User: Which surface does this nanobody cover on the YdhG-like domain-containing protein from Polymorphobacter multimanifer?

Target: MATTATESSVDAFLESVAPEGRRDDAKQLCAIMADVAQLPPAMWGSAIIGFGSHHYRYASGREGDICRIGFSPRKAANVIYLACDLAPLEAILARLGKHERGAGCLYIKKLKDIDRTALGELLNAAWAAT

Starting nanobody: EVQLQASGGGFVQPGGSLRLSCAASGATFSDYAMGWFRQAPGKEREFVSAIDGLDPPLHYYADSVKGRFTISRDNSKNTVYLQMNSLRAEDTATYYCAWGDLFSGSDGFYYWGQGTQVTVSS

Here is the predicted structure of the unmutated complex.
């Protein structure tokens, strides 16, 4: 299912996030990503806060757009979306702190467990790769 | 529509290898991302590996399997593979293949196969 940019308010969405700890982390993530992107955030679908727009094309010719970097505050974690090869980034990931990897994403339960310098390096690399 | 058939499970000693296969049917296999997930009894299903449908494709691995498992795809056979080396007891689980659209920005796997059992025991 494709997710598209919307005109929905990012600020309203962030204020709706619970619990308070997840909301505070989400606000900090939004600010960090905005600094990397040098662009305002936009909602992608109902739950993804994204920055920039990346056009993609499958071998079949099917196309779509997605944010270049983004995240979604979820019940169990903040999910960071990265559409890049992680193999060249292993040294950064080793310094990142506590996280779990998913398909095209990283799961971060608490931002306090994360090295902010490594996170910035990771996001800059993901931004440059798109 | 996608139909998935996973195979290649079995019994193996620690340190051994297995190769899982997931054959898919449908009109546009090169468009689908494929993932492997696993579930041990009493545990939540967890991500293992994924490969997307781009050219060239991106490859993703859970930290627990990186360096030991390799995902690949053969679009001419509509099949994806998971080569599992240096197997450990903690890799024992039912392995499920799933297809979806990775760039939808979600946990975007919405077609699931039946699973194949992998048991690593001395």
């Amino acid at each position: 299912m494709a997710t598209t940019a919307t005109e929905s308010s990012v600020d309203a969405f962030l204020e709706s996030v619970a619990p308070e700890g997840r909301r505070d982390d989400a606000k900090q993530l939004c600010a960090i990503m905005a600094d990397v992107a040098q662009l305002p955030p936009a909602m992608w679908g109902s739950a993804i806060i994204g920055f920039g727009s990346h056009h993609y094309r499958y071998a079949s010719g099917r196309e779509g757009d997605i944010c270049r970097i983004g995240f979604s505050p979820r019940k169990a974690a903040n999910v960071i979306y990265l559409a890049c090869d992680l193999a060249p980034l292993e040294a950064i990931l080793a310094r990142l702190g506590k996280h779990e990897r998913g398909a095209g994403c990283l799961y971060i339960k608490k931002l306090k467990d994360i090295d902010r310098t490594a996170l910035g390096e990771l996001l800059n690399a993901a931004w440059a790769a798109t | 529509e996608v139909q998935l058939q996973a195979s290649g499970g079995g019994f193996v000693q620690p340190g051994g290898s297995l190769r899982l296969s997931c054959a898919a049917s449908g009109a546009t296999f090169s468009d689908y991302a494929m993932g492997w997930f696993r579930q041990a009894p009493g545990k939540e299903r967890e991500f293992v590996s994924a490969i997307d449908g781009l050219d060239p494709p991106l490859h993703y691995y859970a930290d627990s399997v990186k360096g030991r498992f390799t995902i690949s795809r053969d679009n001419s056979k509509n099949t994806v593979y998971l080569q599992m080396n240096s197997l450990r007891a903690e890799d024992t689980a039912t392995y499920y293949c799933a297809w979806g659209d990775l760039f939808s920005g979600s946990d975007g796997f919405y077609y699931w196969g039946q699973g194949t059992q992998v048991t690593v025991s001395s």

Advisor: It covers the target's strand and loop at Y56 to R62, a patch at A83 to D85, helix residue E90, and the turn at R101 to G104. Numbering is sequential along each chain, not by an antibody scheme. All structures and binding changes are computed predictions, unconfirmed by measurement.

User: Call the best design so far the template. What does the mutation D31S do to the starting one?

Advisor: Predicted affinity falls. In CDR1, D31 touches target Y58, hydrogen-bonds to S60 and forms a salt bridge with R62. Serine has no reliable pose, but losing the charge is a likely cause.

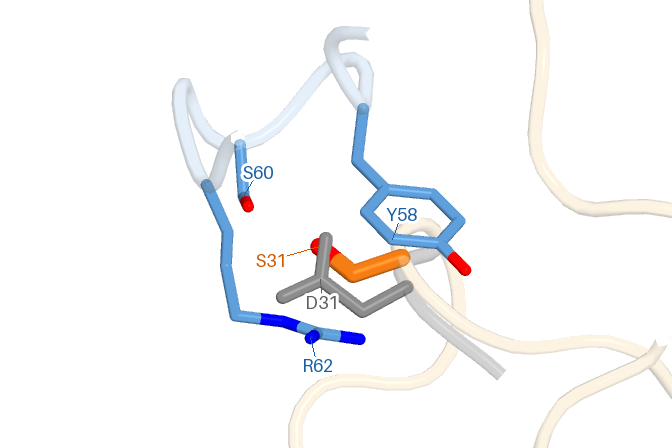
D31S overlaid on the earlier pose, with the old side chain gray, the new one orange, and target Y58, S60 and R62 blue. These views use one predicted model apiece and draw its polar contacts as dashes; the text follows the consensus of the predictions, so the two can differ.

User: And L102I, in CDR3?

Advisor: It is inferior by the score, so the template stays. Leucine rests against target A103; the isoleucine design cannot be placed confidently, leaving the loss unexplained.

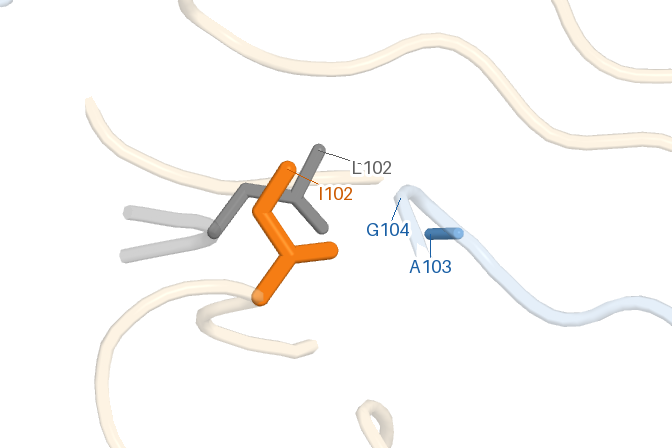
L102I beside target A103 and G104.

User: What about L58R+S104H+D107E?

Advisor: Predicted affinity rises, and this becomes the template. In CDR2, arginine keeps leucine's contacts with target C84 and D85 and adds a hydrogen bond to the A83 backbone. In CDR3, histidine hydrogen-bonds to target T3, which serine only grazed, while glutamate, like aspartate, just brushes target R74. The new bonds may help, but no mutation is tested alone.

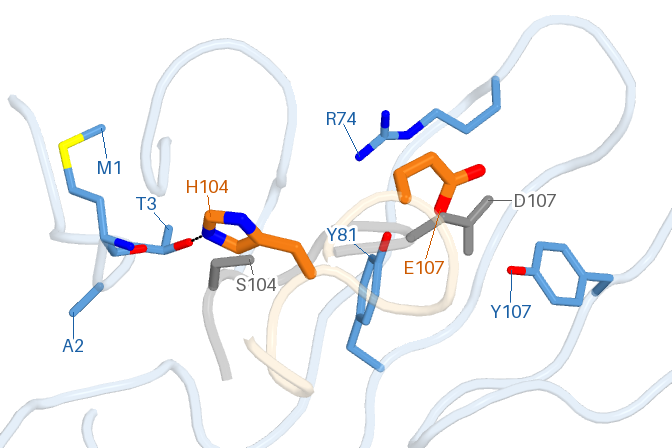
S104H+D107E near target T3, R74, Y81 and Y107, with the old binder overlaid on the new pose.

User: How does R58S+F103Y fare?

Advisor: The modelled interaction gets much weaker, and the pose is uncertain. Serine is probably too short to reach the target's A83 backbone, while tyrosine adds a hydroxyl where binder F103 meets target Y56 and I66. Either could hurt.

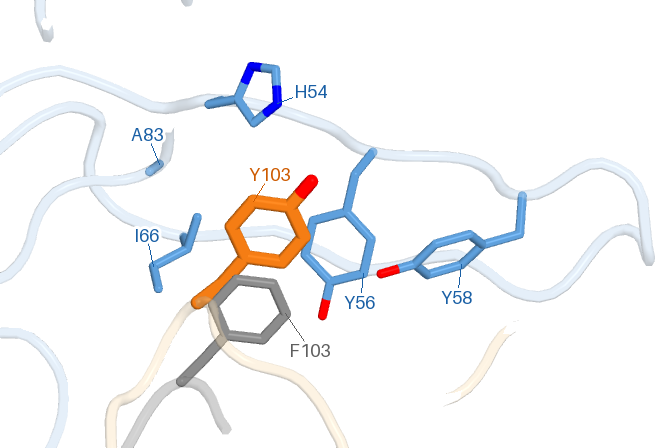
F103Y among target Y56, Y58, I66 and A83.

User: D31V+F103M?

Advisor: Predicted affinity falls sharply, with no dependable pose. Valine cannot pair with target R62, and methionine replaces the flat ring against target Y56 and I66 with a flexible chain. Their effects cannot be separated.

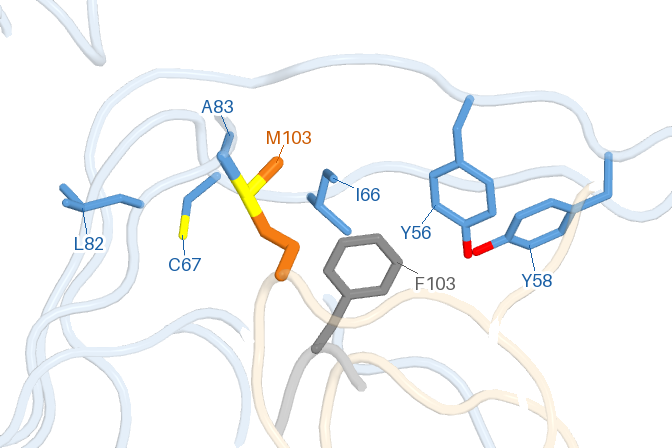
F103M among target Y56, Y58, I66 and A83.

User: What happens with G53L, in CDR2?

Advisor: The modelled interaction gets weaker. Glycine lies just within reach of target Y58. Leucine may be too bulky there, though its placement is unresolved.

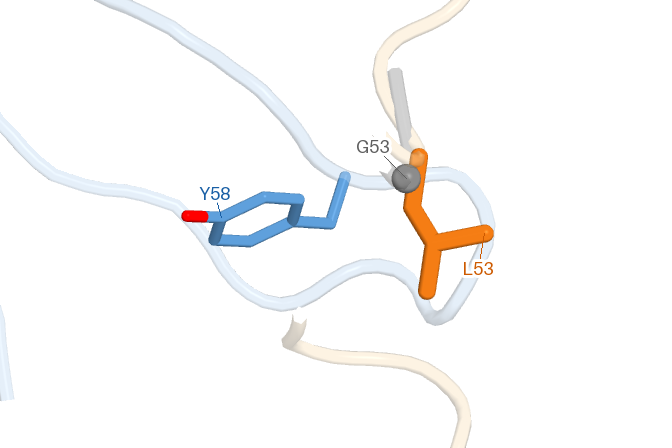
G53L beside target Y58.

User: And D31F?

Advisor: It is far inferior by the score. No trustworthy pose emerges, but phenylalanine can reproduce neither the hydrogen bond to target S60 nor the salt bridge with R62, suggesting that this site needs polar partners.

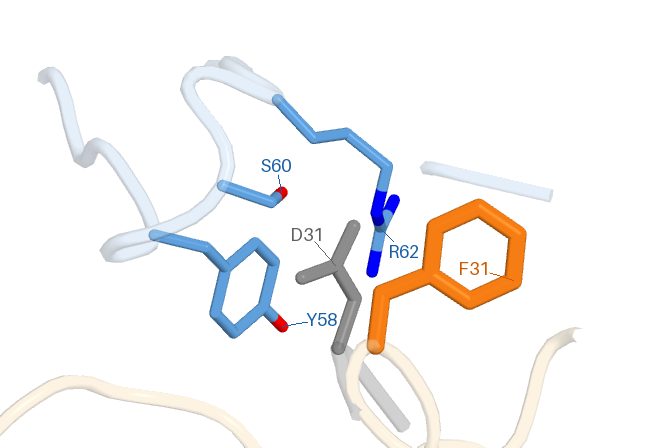
D31F overlaid on the earlier pose, near target Y58, S60 and R62.

User: What does L102I do on the current template?

Advisor: Predicted affinity rises, and the mutation is kept. Isoleucine touches target G104 as well as A103. Binder S106 gains a hydrogen bond to the target's A103 backbone, while binder D31 loses contact with target Y58. Since the same mutation lost earlier, its branched shape seems to suit this turn only in some binder contexts.

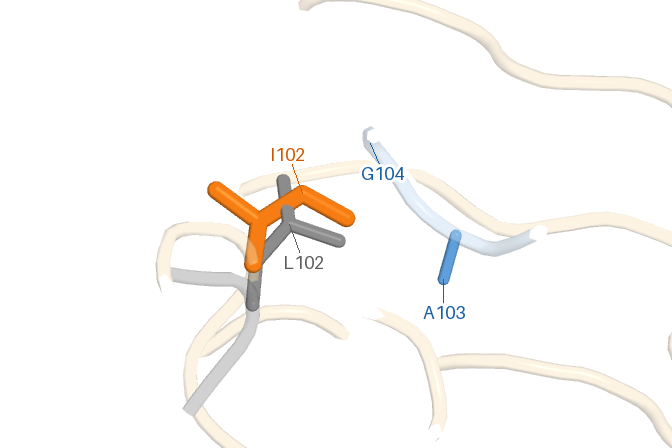
L102I beside target A103 and G104.

User: How about A50P+F103L?

Advisor: The modelled interaction gets far weaker, and no pose is convincing. Binder A50 only skims target A103, but proline could distort the binder's backbone. Leucine offers target Y56 and I66 less surface than phenylalanine does.

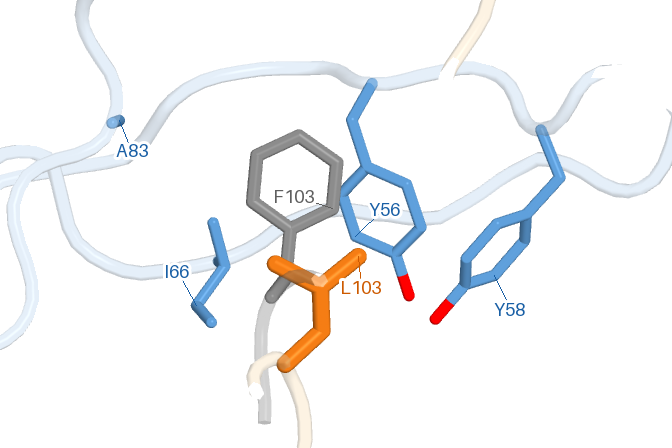
F103L among target Y56, Y58, I66 and A83.

User: And G53A+F103W?

Advisor: Predicted affinity rises greatly, giving a new template. Alanine keeps glycine's backbone hydrogen bond with target A59 and adds packing against Y58. Tryptophan retains target Y56 and I66, reaches A83 and hydrogen-bonds to Y58, plausibly thanks to its larger ring and NH group. Binder A50 now meets target A103, while binder Y110 leaves target M1. Neither mutation can take sole credit.

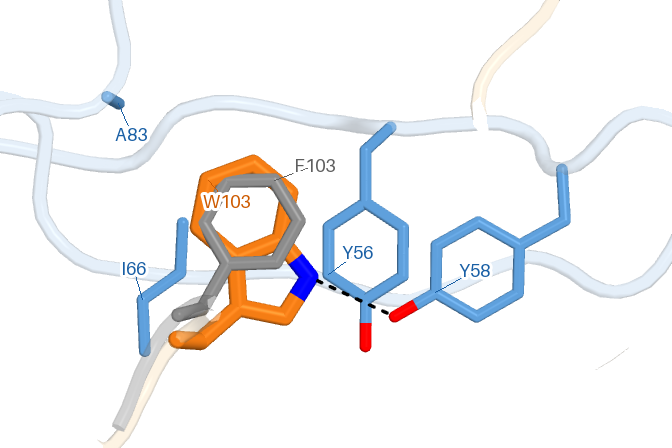
F103W among target Y56, Y58, I66 and A83.

User: What comes of G105S+E107W?

Advisor: It is much inferior by the score. Glycine lightly touches target Y81, A103 and C105; in a shifted pose, serine grazes I48 and R74 instead. Glutamate's hydrogen bond to target Y107 goes, and tryptophan finds no steady partner. Binder D101 replaces W103 in bonding to target Y58, and binder S106 loses both bonds to target A103. Added bulk may displace CDR3.

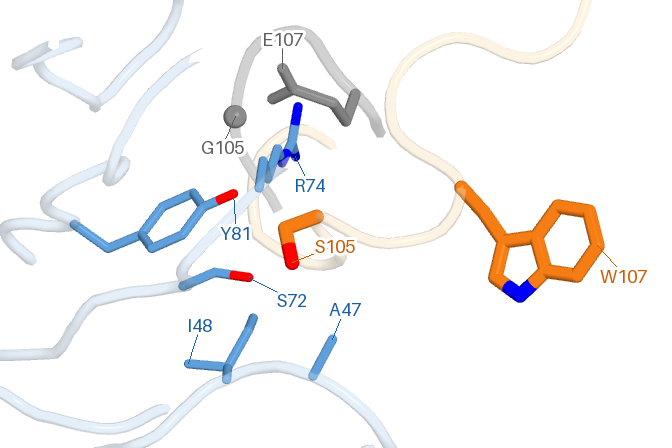
G105S+E107W near target I48, R74 and Y81, with the old binder overlaid on the new pose.

User: D31H+S106G?

Advisor: Predicted affinity falls steeply, and the binder's position is unclear. Histidine lacks the negative charge that suits target R62. Glycine removes the hydroxyl bonded to the target's A103 backbone and may loosen CDR3.

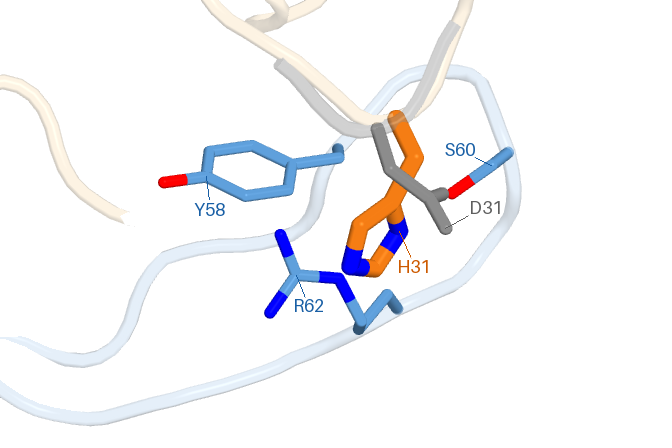
D31H overlaid on the earlier pose, near target Y58, S60 and R62.

User: What about D31I+Y32W+G105N?

Advisor: The modelled interaction gets much weaker, without a reliable pose. Isoleucine cannot make aspartate's side-chain bonds to target S60 and R62. The other mutations enlarge residues that scarcely reach the target, so crowding may contribute.

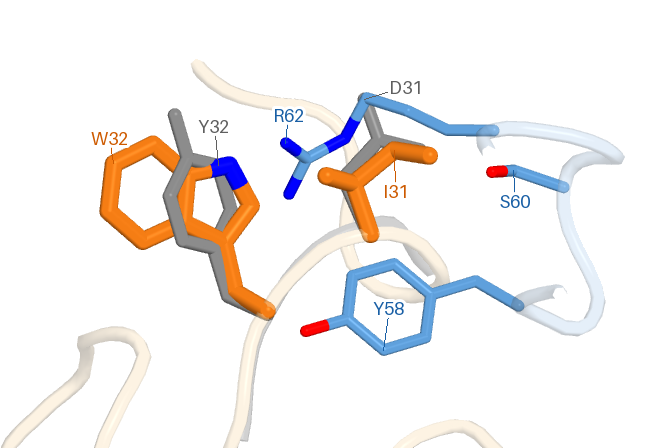
D31I+Y32W overlaid on the earlier pose, near target Y58, S60 and R62.

User: And R58I?

Advisor: Predicted affinity falls. Isoleucine still touches target C84 but loses D85 and the hydrogen bond to the A83 backbone. Binder S106 also loses its backbone bond to target A103. Arginine's length and polar tip appear useful here.

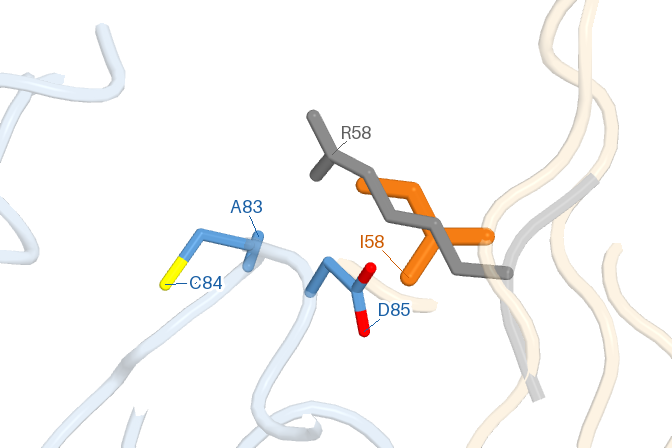
R58I beside target A83, C84 and D85.

User: How does A50V+G105F compare?

Advisor: By the score it is far inferior. Valine keeps alanine's contact with target A103, phenylalanine now presses there too, and binder L54 reaches target Y56. However, backbone bonds from binder D31 to target R62 and binder S106 to target A103 disappear, as does binder I102's contact with target G104. The extra packing seems to disturb a close fit.

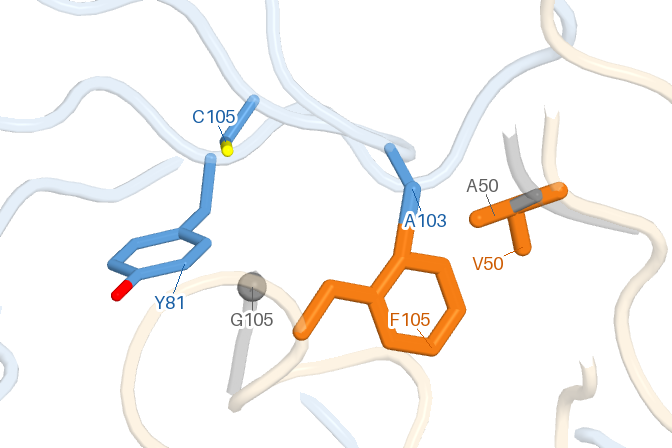
A50V+G105F near target Y81, A103 and C105.

User: D31N+A53R+E107D?

Advisor: There is a large fall in predicted affinity, and the pose is unsettled. Asparagine removes the charge facing target R62, arginine may crowd target Y58, and aspartate may be too short to bond to target Y107.

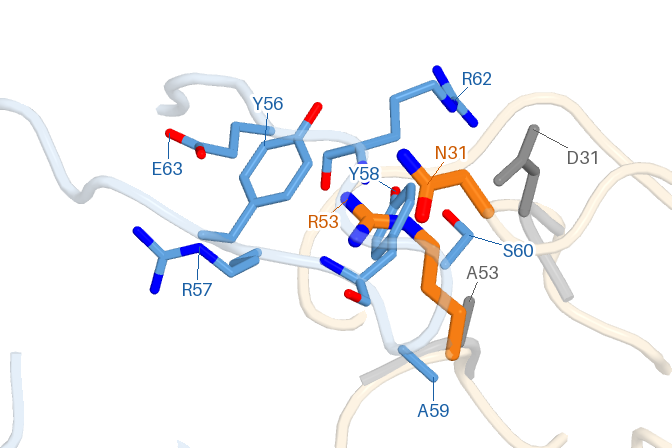
D31N+A53R overlaid on the earlier pose, near target Y58, A59, S60 and R62.

User: What does W103F+E107Y do?

Advisor: The modelled interaction gets far weaker. Phenylalanine fills the same site but loses the hydrogen bond to target Y58, which binder D101 picks up. Tyrosine trades the bond to target Y107 for packing against R74. Binder D31 loses its salt bridge, and binder A50 leaves target A103. The lost polar contacts may outweigh the gains.

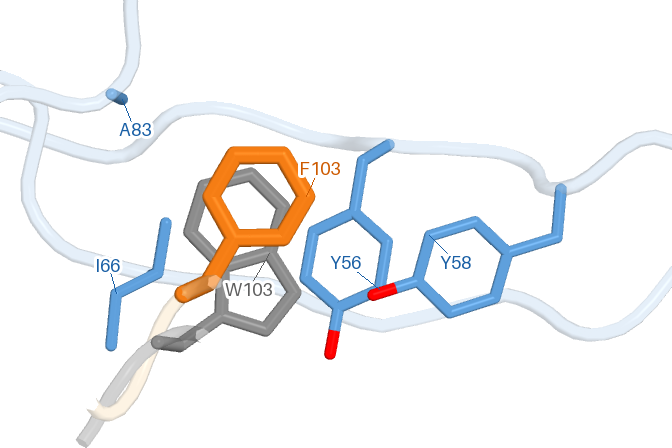
W103F among target Y56, Y58, I66 and A83.

User: And S106A?

Advisor: Predicted affinity falls sharply. Both of serine's hydrogen bonds to the target's A103 backbone vanish. Binder A50 and I102 lose packing on target A103 and G104 respectively, and binder E107 swaps target Y107 for a salt bridge with R74. One hydroxyl apparently helps organize this whole region.

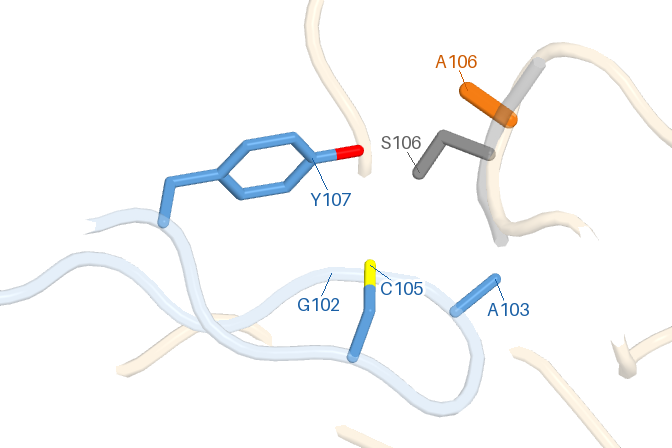
S106A near target G102, A103, C105 and Y107.

User: Which design is best overall?

Advisor: It carries G53A+L58R+L102I+F103W+S104H+D107E, is far superior to the start by the score, and has a confidently predicted interface.

Its sequence: EVQLQASGGGFVQPGGSLRLSCAASGATFSDYAMGWFRQAPGKEREFVSAIDALDPPRHYYADSVKGRFTISRDNSKNTVYLQMNSLRAEDTATYYCAWGDIWHGSEGFYYWGQGTQVTVSS

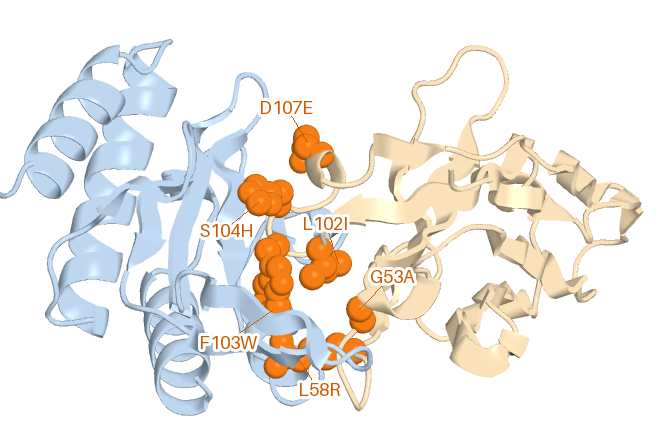
The final complex, with the target pale blue, the binder pale orange and the changed side chains as orange spheres.

User: What does this target want from a binder?

Advisor: The predictions favor aspartate at binder position 31 for target S60 and R62, and a long hydrogen-bond donor at 58 for the target's A83 backbone. They favor tryptophan at 103, against target Y56, Y58, I66 and A83, together with a small alanine at 53.

Around target A103 and G104, they favor the binder's S106 hydroxyl and, in this context, I102, flanked by F47, A50, Y60 and F109. Binder E107 bonds to target Y107, though its contribution is never isolated. Framework D63 and K66 pair with target R101 and E90, but are untested.

The predictions argue against replacing binder D31, removing the hydroxyl at 106 or putting bulk at 53. Less certainly, because those mutations come in combinations, they disfavor enlarging binder G105 or using a non-aromatic residue at 103.